# Shaping a helical minibinder against a fungal bis(5'-adenosyl)-triphosphatase

The starting design was a 78-residue minibinder that rested its first and third helices against the target, a bis(5'-adenosyl)-triphosphatase from Dikarya. All structures and changes in binding described here were computed, not measured.

Target sequence: MSKPFMFSAFNVTNQVFYQAKHSFAIVNLKPILPGHVLVIPRRVISDLFESVAKVETVLEKVYTASASNIGIQDGRDAGQTVPHLHVHLIPRKKLDFNENDEVYQHLEKAEANLASLQATGKETIIGDQSPPTSMKKSVPKDEDRHPRTPEVMQEEATWLRSFFQD

Starting binder sequence: SMMTLAELSEETIRLYYAIMGGSGESPESLMEQLAEAIEDLQEFIDDPDVSEEDKRIARVAKQFAESLYRIVDKRYRQ

The two are predicted to dock like this:
Amino acid sequence: MSKPFMFSAFNVTNQVFYQAKHSFAIVNLKPILPGHVLVIPRRVISDLFESVAKVETVLEKVYTASASNIGIQDGRDAGQTVPHLHVHLIPRKKLDFNENDEVYQHLEKAEANLASLQATGKETIIGDQSPPTSMKKSVPKDEDRHPRTPEVMQEEATWLRSFFQD
Amino acid sequence: SMMTLAELSEETIRLYYAIMGGSGESPESLMEQLAEAIEDLQEFIDDPDVSEEDKRIARVAKQFAESLYRIVDKRYRQ
């Protein structure tokens, strides 16, 4: 049995869609925009930026994006012991956000929520209902967006994997 | 002389761990080192003898370093 892929203390094996010698990429539990993924070094980080570049090229093609945001969140206040290095990669379409600072604000919120979701195994929001339609017409609060199921994440990872030929 | 892509990448990652691991360096010192790394990456990108593949990788490293700069700047200002 192959070893699981770990992101910090979390098993993300079913989210993996790309592997390099020293890094891997996973689909996001709660993407800010379609194609929001993480690129994570395993142990040696020499191929991290190469892996990001390769993943970026594919994501821009398959999500019909003209550019990508590449960023890191400050993990100091994320409620984790030691942050595992990871790179956020977000394909951008024209007019999905007005400015780059707005994307980074969403990244800060998303990372904090992800740590909470991974730590509990289930988010209580799942039992609380979908938000009303009127709330979906405005920028929703972070707690009003729902994490995707393992099955949906695995479907996306399987689809993305097909573009890397392994 | 110009640093190699591997040297630039390793320096950029060293700065990540210095920032996230609490190296004890001042925010001003970290921002100066990041600004230098960003300049060096830009010079690498602008070098006509560098392959497009290596330029693409360097652009990623530069964006990574710019993200680190924003983190330190935010911490320093707050």
């Amino acid at each position: 049995m192959s070893k699981p892929f770990m992101f910090s203390a979390f098993n993300v094996t079913n989210q993996v869609f790309y592997q390099a010698k020293h890094s891997f990429a996973i689909v996001n539990l709660k993407p800010i925009l379609p194609g929001h993924v993480l690129v994570i070094p395993r142990r040696v980080i020499s191929d991290l930026f190469e892996s990001v570049a390769k993943v970026e090229t594919v994501l821009e093609k398959v999500y019909t994006a003209s550019a990508s945001n590449i960023g890191i969140q400050d993990g100091r206040d994320a409620g984790q012991t030691v942050p595992h290095l990871h790179v956020h990669l977000i394909p951008r379409k024209k007019l999905d956000f007005n400015e780059n600072d707005e994307v980074y604000q969403h990244l800060e919120k998303a990372e904090a929520n992800l740590a909470s979701l991974q730590a509990t195994g289930k988010e209580t929001i799942i039992g609380d209902q979908s938000p009303p339609t009127s709330m979906k017409k405005s920028v929703p609060k972070d707690e009003d967006r729902h994490p995707r199921t393992p099955e949906v994440m695995q479907e996306e990872a399987t689809w993305l994997r097909s573009f890397f030929q392994d | 002389s110009m640093m190699t892509l591997a040297e630039l990448s390793e320096e950029t990652i060293r700065l990540y761990y210095a920032i996230m691991g609490g190296s004890g360096e001042s925010p001003e010192s970290l921002m100066e080192q990041l600004a230098e790394a960003i300049e060096d990456l830009q010079e690498f990108i602008d070098d006509p003898d560098v392959s497009e593949e290596d330029k693409r990788i360097a652009r990623v490293a530069k964006q990574f370093a710019e993200s680190l700069y924003r983190i330190v700047d935010k911490r320093y200002r707050q």

Binder residues S9, T12, I13, I57, V60, A61 and F64 surrounded target F49. Binder F64 also reached target I72, L85 and V87, while binder Y16 leaned on I72 and L85. Near the end of helix 3, binder K74 and R75 formed salt bridges with target E108 and D74, respectively.

Every mutation was in the binder, and each mutant was compared with the parent sequence, meaning the best design up to that point.

## The hydrophobic center and its charged rim

There was reason to expect that Q63F+F64K would make binding far weaker. In the parent sequence, Q63 lay against target I70, and F64 sat among four hydrophobic target side chains. The mutant could not be placed reliably on the target. Burying a charged lysine in place of the phenyl ring was the likeliest cause, although neither mutation was tested alone.

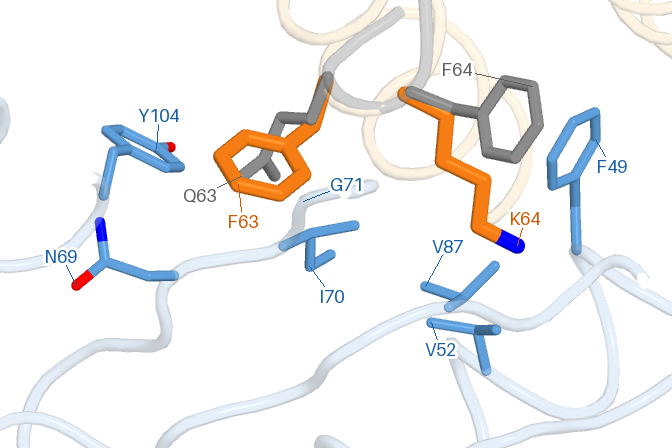
Q63F+F64K laid onto the parent pose near target F49, I70 and V87, with old side chains in gray, new ones in orange and target residues in blue. Only one of the repeated predictions is pictured each time, with dashes for its possible hydrogen bonds; the discussion ignores those that don't recur across predictions.

The binder with Y16E+K74R was a weaker predicted hit than the parent sequence. On helix 1, E16 kept the tyrosine's contact with target L85 but lost I72. On helix 3, R74 only grazed target D74 and E108, giving up the salt bridge, while binder Y17 gained target I45. Either mutation could have contributed, though a carboxylate seemed a poor partner for leucine and isoleucine.

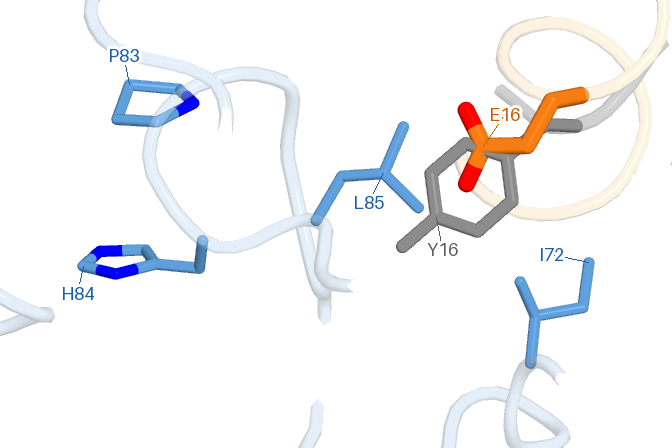
Y16E beside target I72, P83, H84 and L85.

When S9M+T12W went into the binder, predicted affinity fell sharply. Both small helix 1 residues had rested against target F49, and their larger replacements left the complex without a trustworthy model. Crowding around that ring was a plausible explanation, but the blame could not be divided between them.

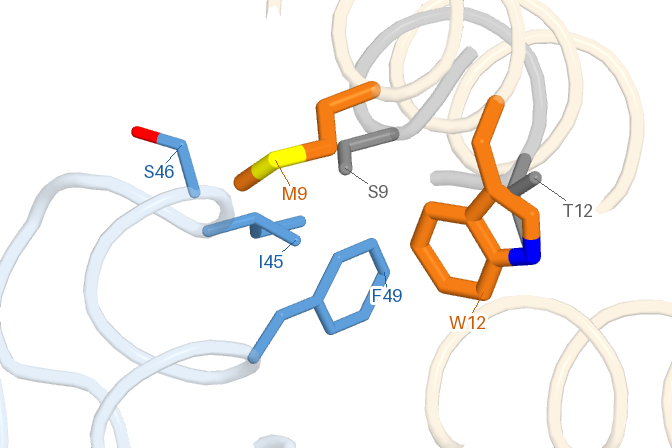
S9M+T12W near target I45, S46 and F49.

The call for K74Q was that predicted binding stayed flat. Neutral glutamine lost the salt bridge to target E108 and found no lasting partner, while binder S67 gained a hydrogen bond to the backbone of target I70. The bridge appeared dispensable, as ion pairs often are when water competes for them. The parent sequence kept K74.

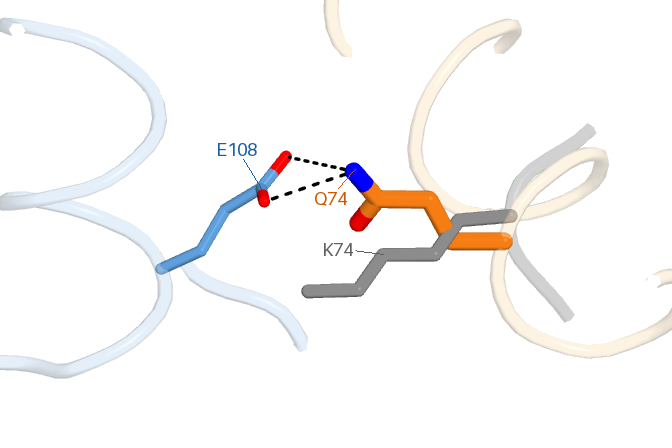
K74Q shown with target E108.

L68F was worth a look, because it impaired modelled binding. Leucine on helix 3 had fitted against target I72, which phenylalanine only brushed. Binder Y16 lost target I72, V60 lost target I70 and F64 lost target L85, although Y17 and F64 gained target I45 and L48, respectively. The rigid ring probably disturbed the fit of its neighbors.

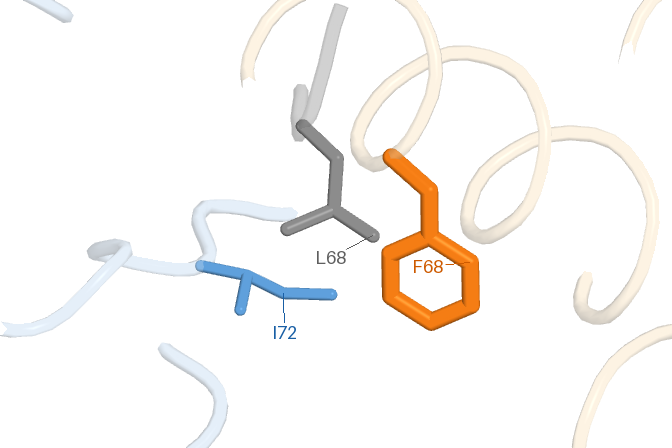
L68F next to target I72.

## The flanks of helix 3 and the supporting scaffold

There was reason to expect that Q63M would leave binding about the same. Methionine lay against target I70 just as glutamine had. Trading an amide for a nonpolar chain of similar length apparently offered little here, and the mutation was not kept.

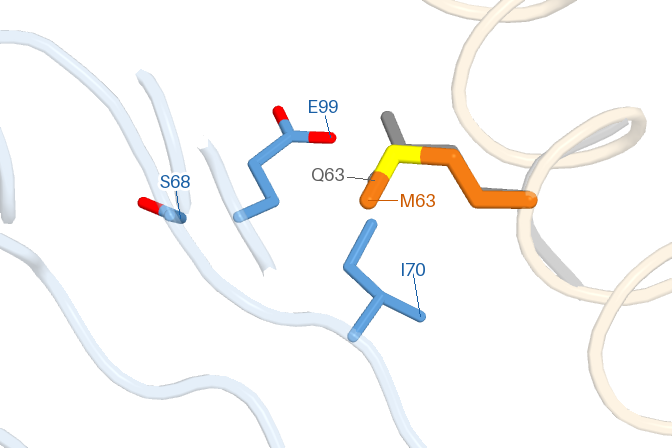
Q63M among target S68, I70 and E99.

The binder with R56W was predicted to be a hit comparable to the parent sequence. Early in helix 3, tryptophan preserved arginine's contact with target A53 and added target E56, while binder Y17 picked up target I45. Extra contacts brought no evident advantage, so R56 stayed.

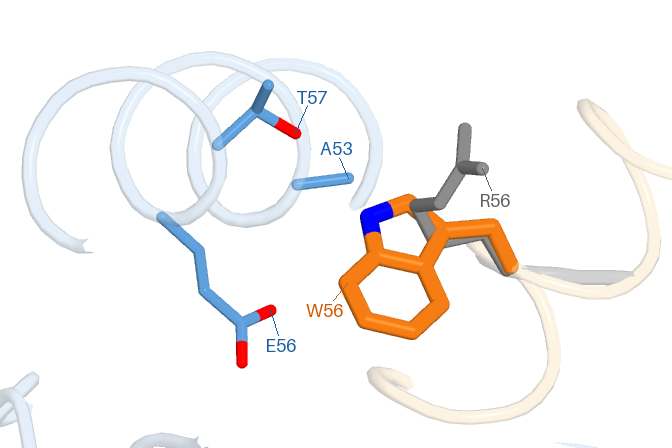
R56W near target A53, E56 and T57, with the old binder laid onto the new pose.

When I38M went into the binder, computed affinity held. This position lay on helix 2, where neither side chain engaged the target consistently. The scaffold seemed to tolerate one hydrophobic residue in place of another, and the parent sequence was unchanged.

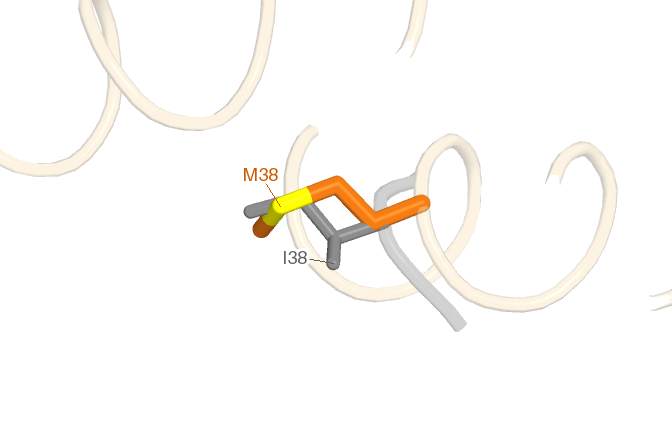
I38M, with no target residue near enough to be drawn.

For R70I, the call was essentially unchanged predicted binding. Arginine on helix 3 had only skimmed target Y104, and the shorter isoleucine had no regular partner on the target. Binder Y17 meanwhile gained target V82. The arginine's glancing contact was probably worth little, and the mutation was not carried forward.

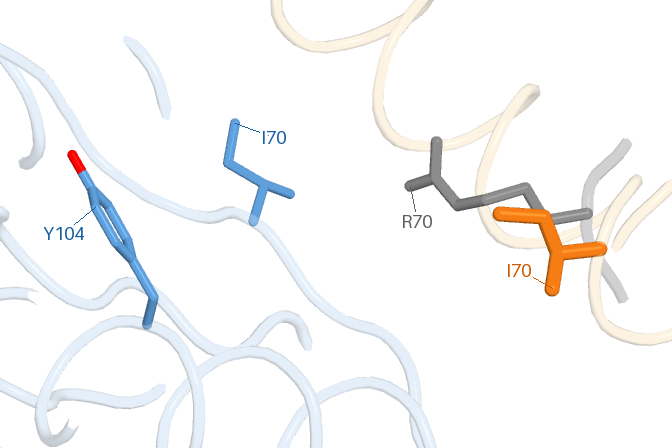
R70I shown with target I70 and Y104.

S23K+R56S deserved a look, because it improved predicted binding. Loop position 23 made no persistent contact with the target as either serine or lysine. At position 56, serine only brushed target A53, where arginine had made fuller contact, and binder Y17 gained target I45. That gain had also appeared in neutral and weaker mutants, so it was not a sufficient explanation. This mutant could not assign credit to either mutation, and both entered the parent sequence.

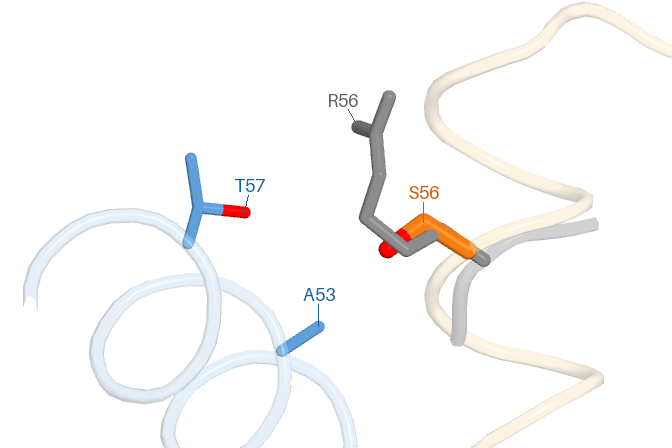
R56S beside target A53 and T57.

## Around target I72, I70 and A53

There was reason to expect that Y16V would make binding much weaker. Tyrosine had spanned target I72 and L85 from helix 1, and with valine no dependable bound arrangement emerged. This single mutation tied the loss to position 16. Valine is hydrophobic but short and branched, so it probably lacked the reach and broad face of the ring.

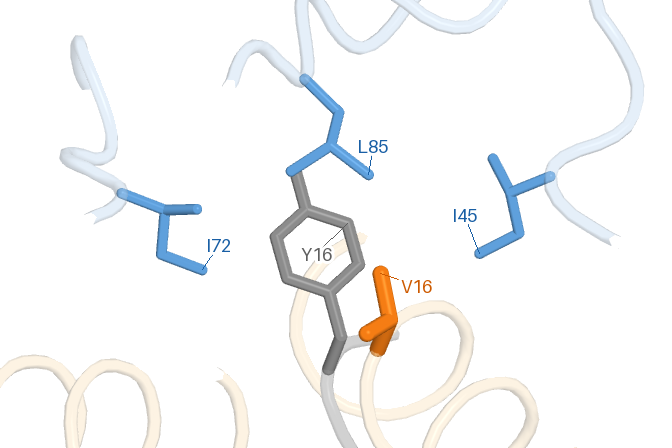
Y16V near target I45, I72 and L85.

The binder with Q63H was a stronger predicted hit than the parent sequence. Histidine rested on target I70, as both glutamine and methionine had, so the contacts did not explain the gain. A compact, flat ring may have fitted this surface better than either flexible chain. H63 was carried forward alongside K23 and S56.

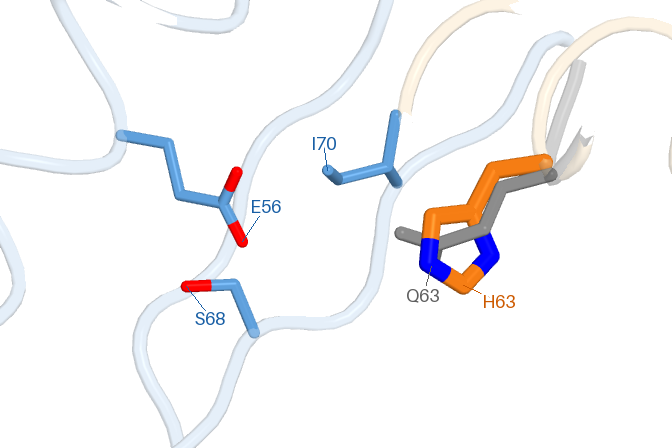
Q63H among target E56, S68 and I70.

When S56R restored the original arginine, predicted affinity fell. The long side chain made only light contact with target A53 and T57, hardly more than serine's touch on A53. This reversal isolated position 56 and showed that serine was favored in this background, so it stayed. Since tryptophan had earlier done no better than arginine, small size may have been the useful property.

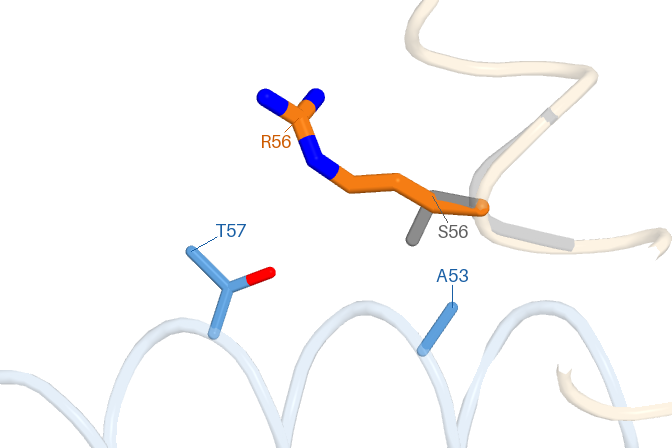
S56R alongside target A53 and T57.

## The surface formed by target I45, F49 and L85

The call for S9I+A61I was that modelled binding remained about level. Both isoleucines, one on each contacting helix, met target F49 as their predecessors had. Binder T12 lost that ring and Y17 lost target I45, while R75 added close contact with target D74. The added bulk seemed to redistribute contacts without improving the fit, and neither mutation was kept.

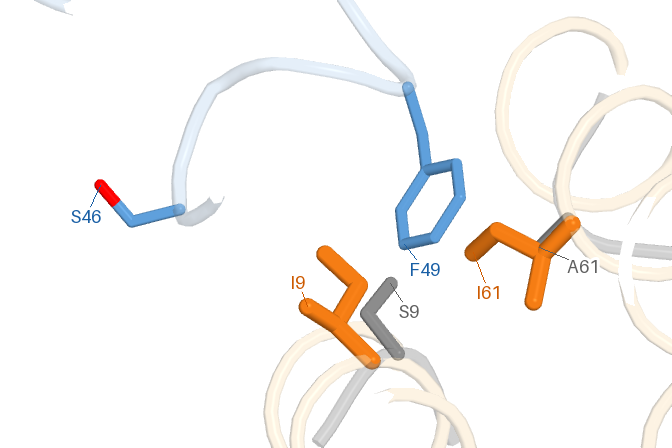
S9I+A61I near target S46 and F49.

I13T merited a look, because it improved computed binding. Isoleucine on helix 1 had touched both target I45 and F49, whereas threonine retained only I45. Losing a contact did not itself explain a gain. Threonine is also branched at its beta carbon but is smaller and more polar, so it may have eased crowding beside F49. T13 joined the parent sequence.

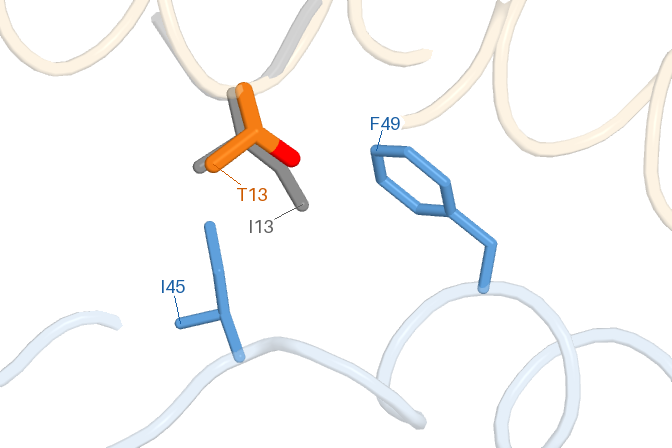
I13T beside target I45 and F49.

There was reason to expect that Y16R+F64I would weaken binding greatly. R16 kept target L85 but lost I72, and I64 kept target F49 but lost I72, L85 and V87. Elsewhere, binder Y17 left target I45, K74 left target D77, and R75 lost its salt bridge to target D74. Removing both aromatic rings probably loosened the whole interface, although their separate shares were unknown. The mutant was set aside.

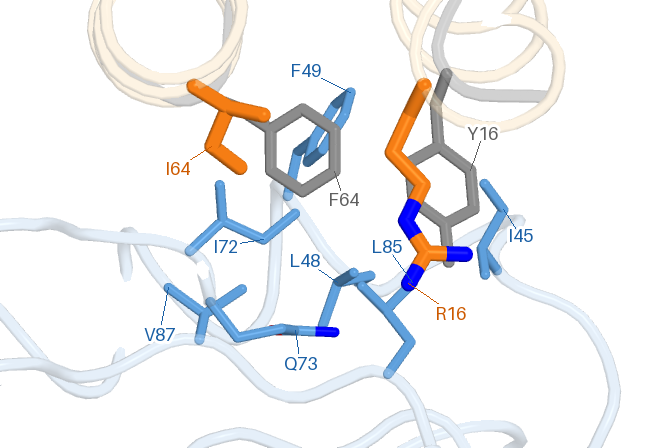
Y16R+F64I among target I45, F49, I72, L85 and V87.

## The interface as a whole

The best design carried I13T+S23K+R56S+Q63H. It was predicted to bind far better than the starting design, and its interface was modelled with confidence.

Final binder sequence: SMMTLAELSEETTRLYYAIMGGKGESPESLMEQLAEAIEDLQEFIDDPDVSEEDKSIARVAKHFAESLYRIVDKRYRQ

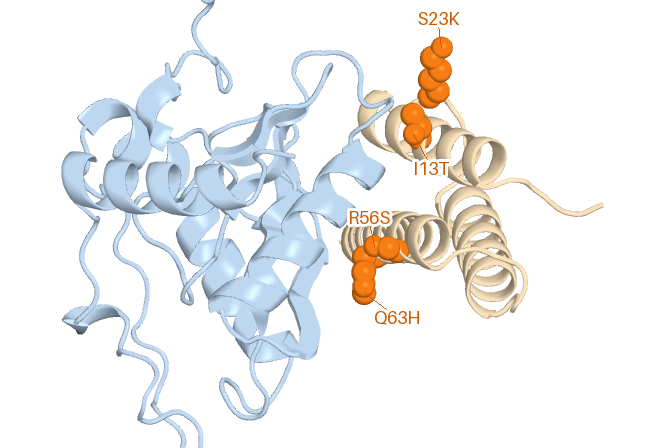
The whole final complex, with the target in pale blue, the binder in pale orange and side chains that differ from the start as orange spheres.

The predictions favored a binder that covered target F49, I72, L85 and V87 with aromatic side chains at positions 16 and 64. The evidence for Y16 was direct, whereas that for F64 came from its contacts and from double mutants. Around these anchors, binder S9, T12, I57, V60 and A61 enclosed target F49, and S67 and I71 met target I72, with S67 also hydrogen bonding to its backbone. Binder K74 and R75 supplied salt bridges, though the one from K74 appeared optional.

Beside that center, the predictions favored modest side chains: threonine at binder position 13 against target I45, serine at 56 near target A53, and histidine at 63 on target I70. The value of binder K23 was never isolated. They disfavored charged or smaller replacements for the aromatic anchors, phenylalanine in place of binder L68, and the bulky S9M+T12W pair. Against this target, preserving the aromatic center and adjusting its edges did more for predicted binding than adding hydrophobic bulk.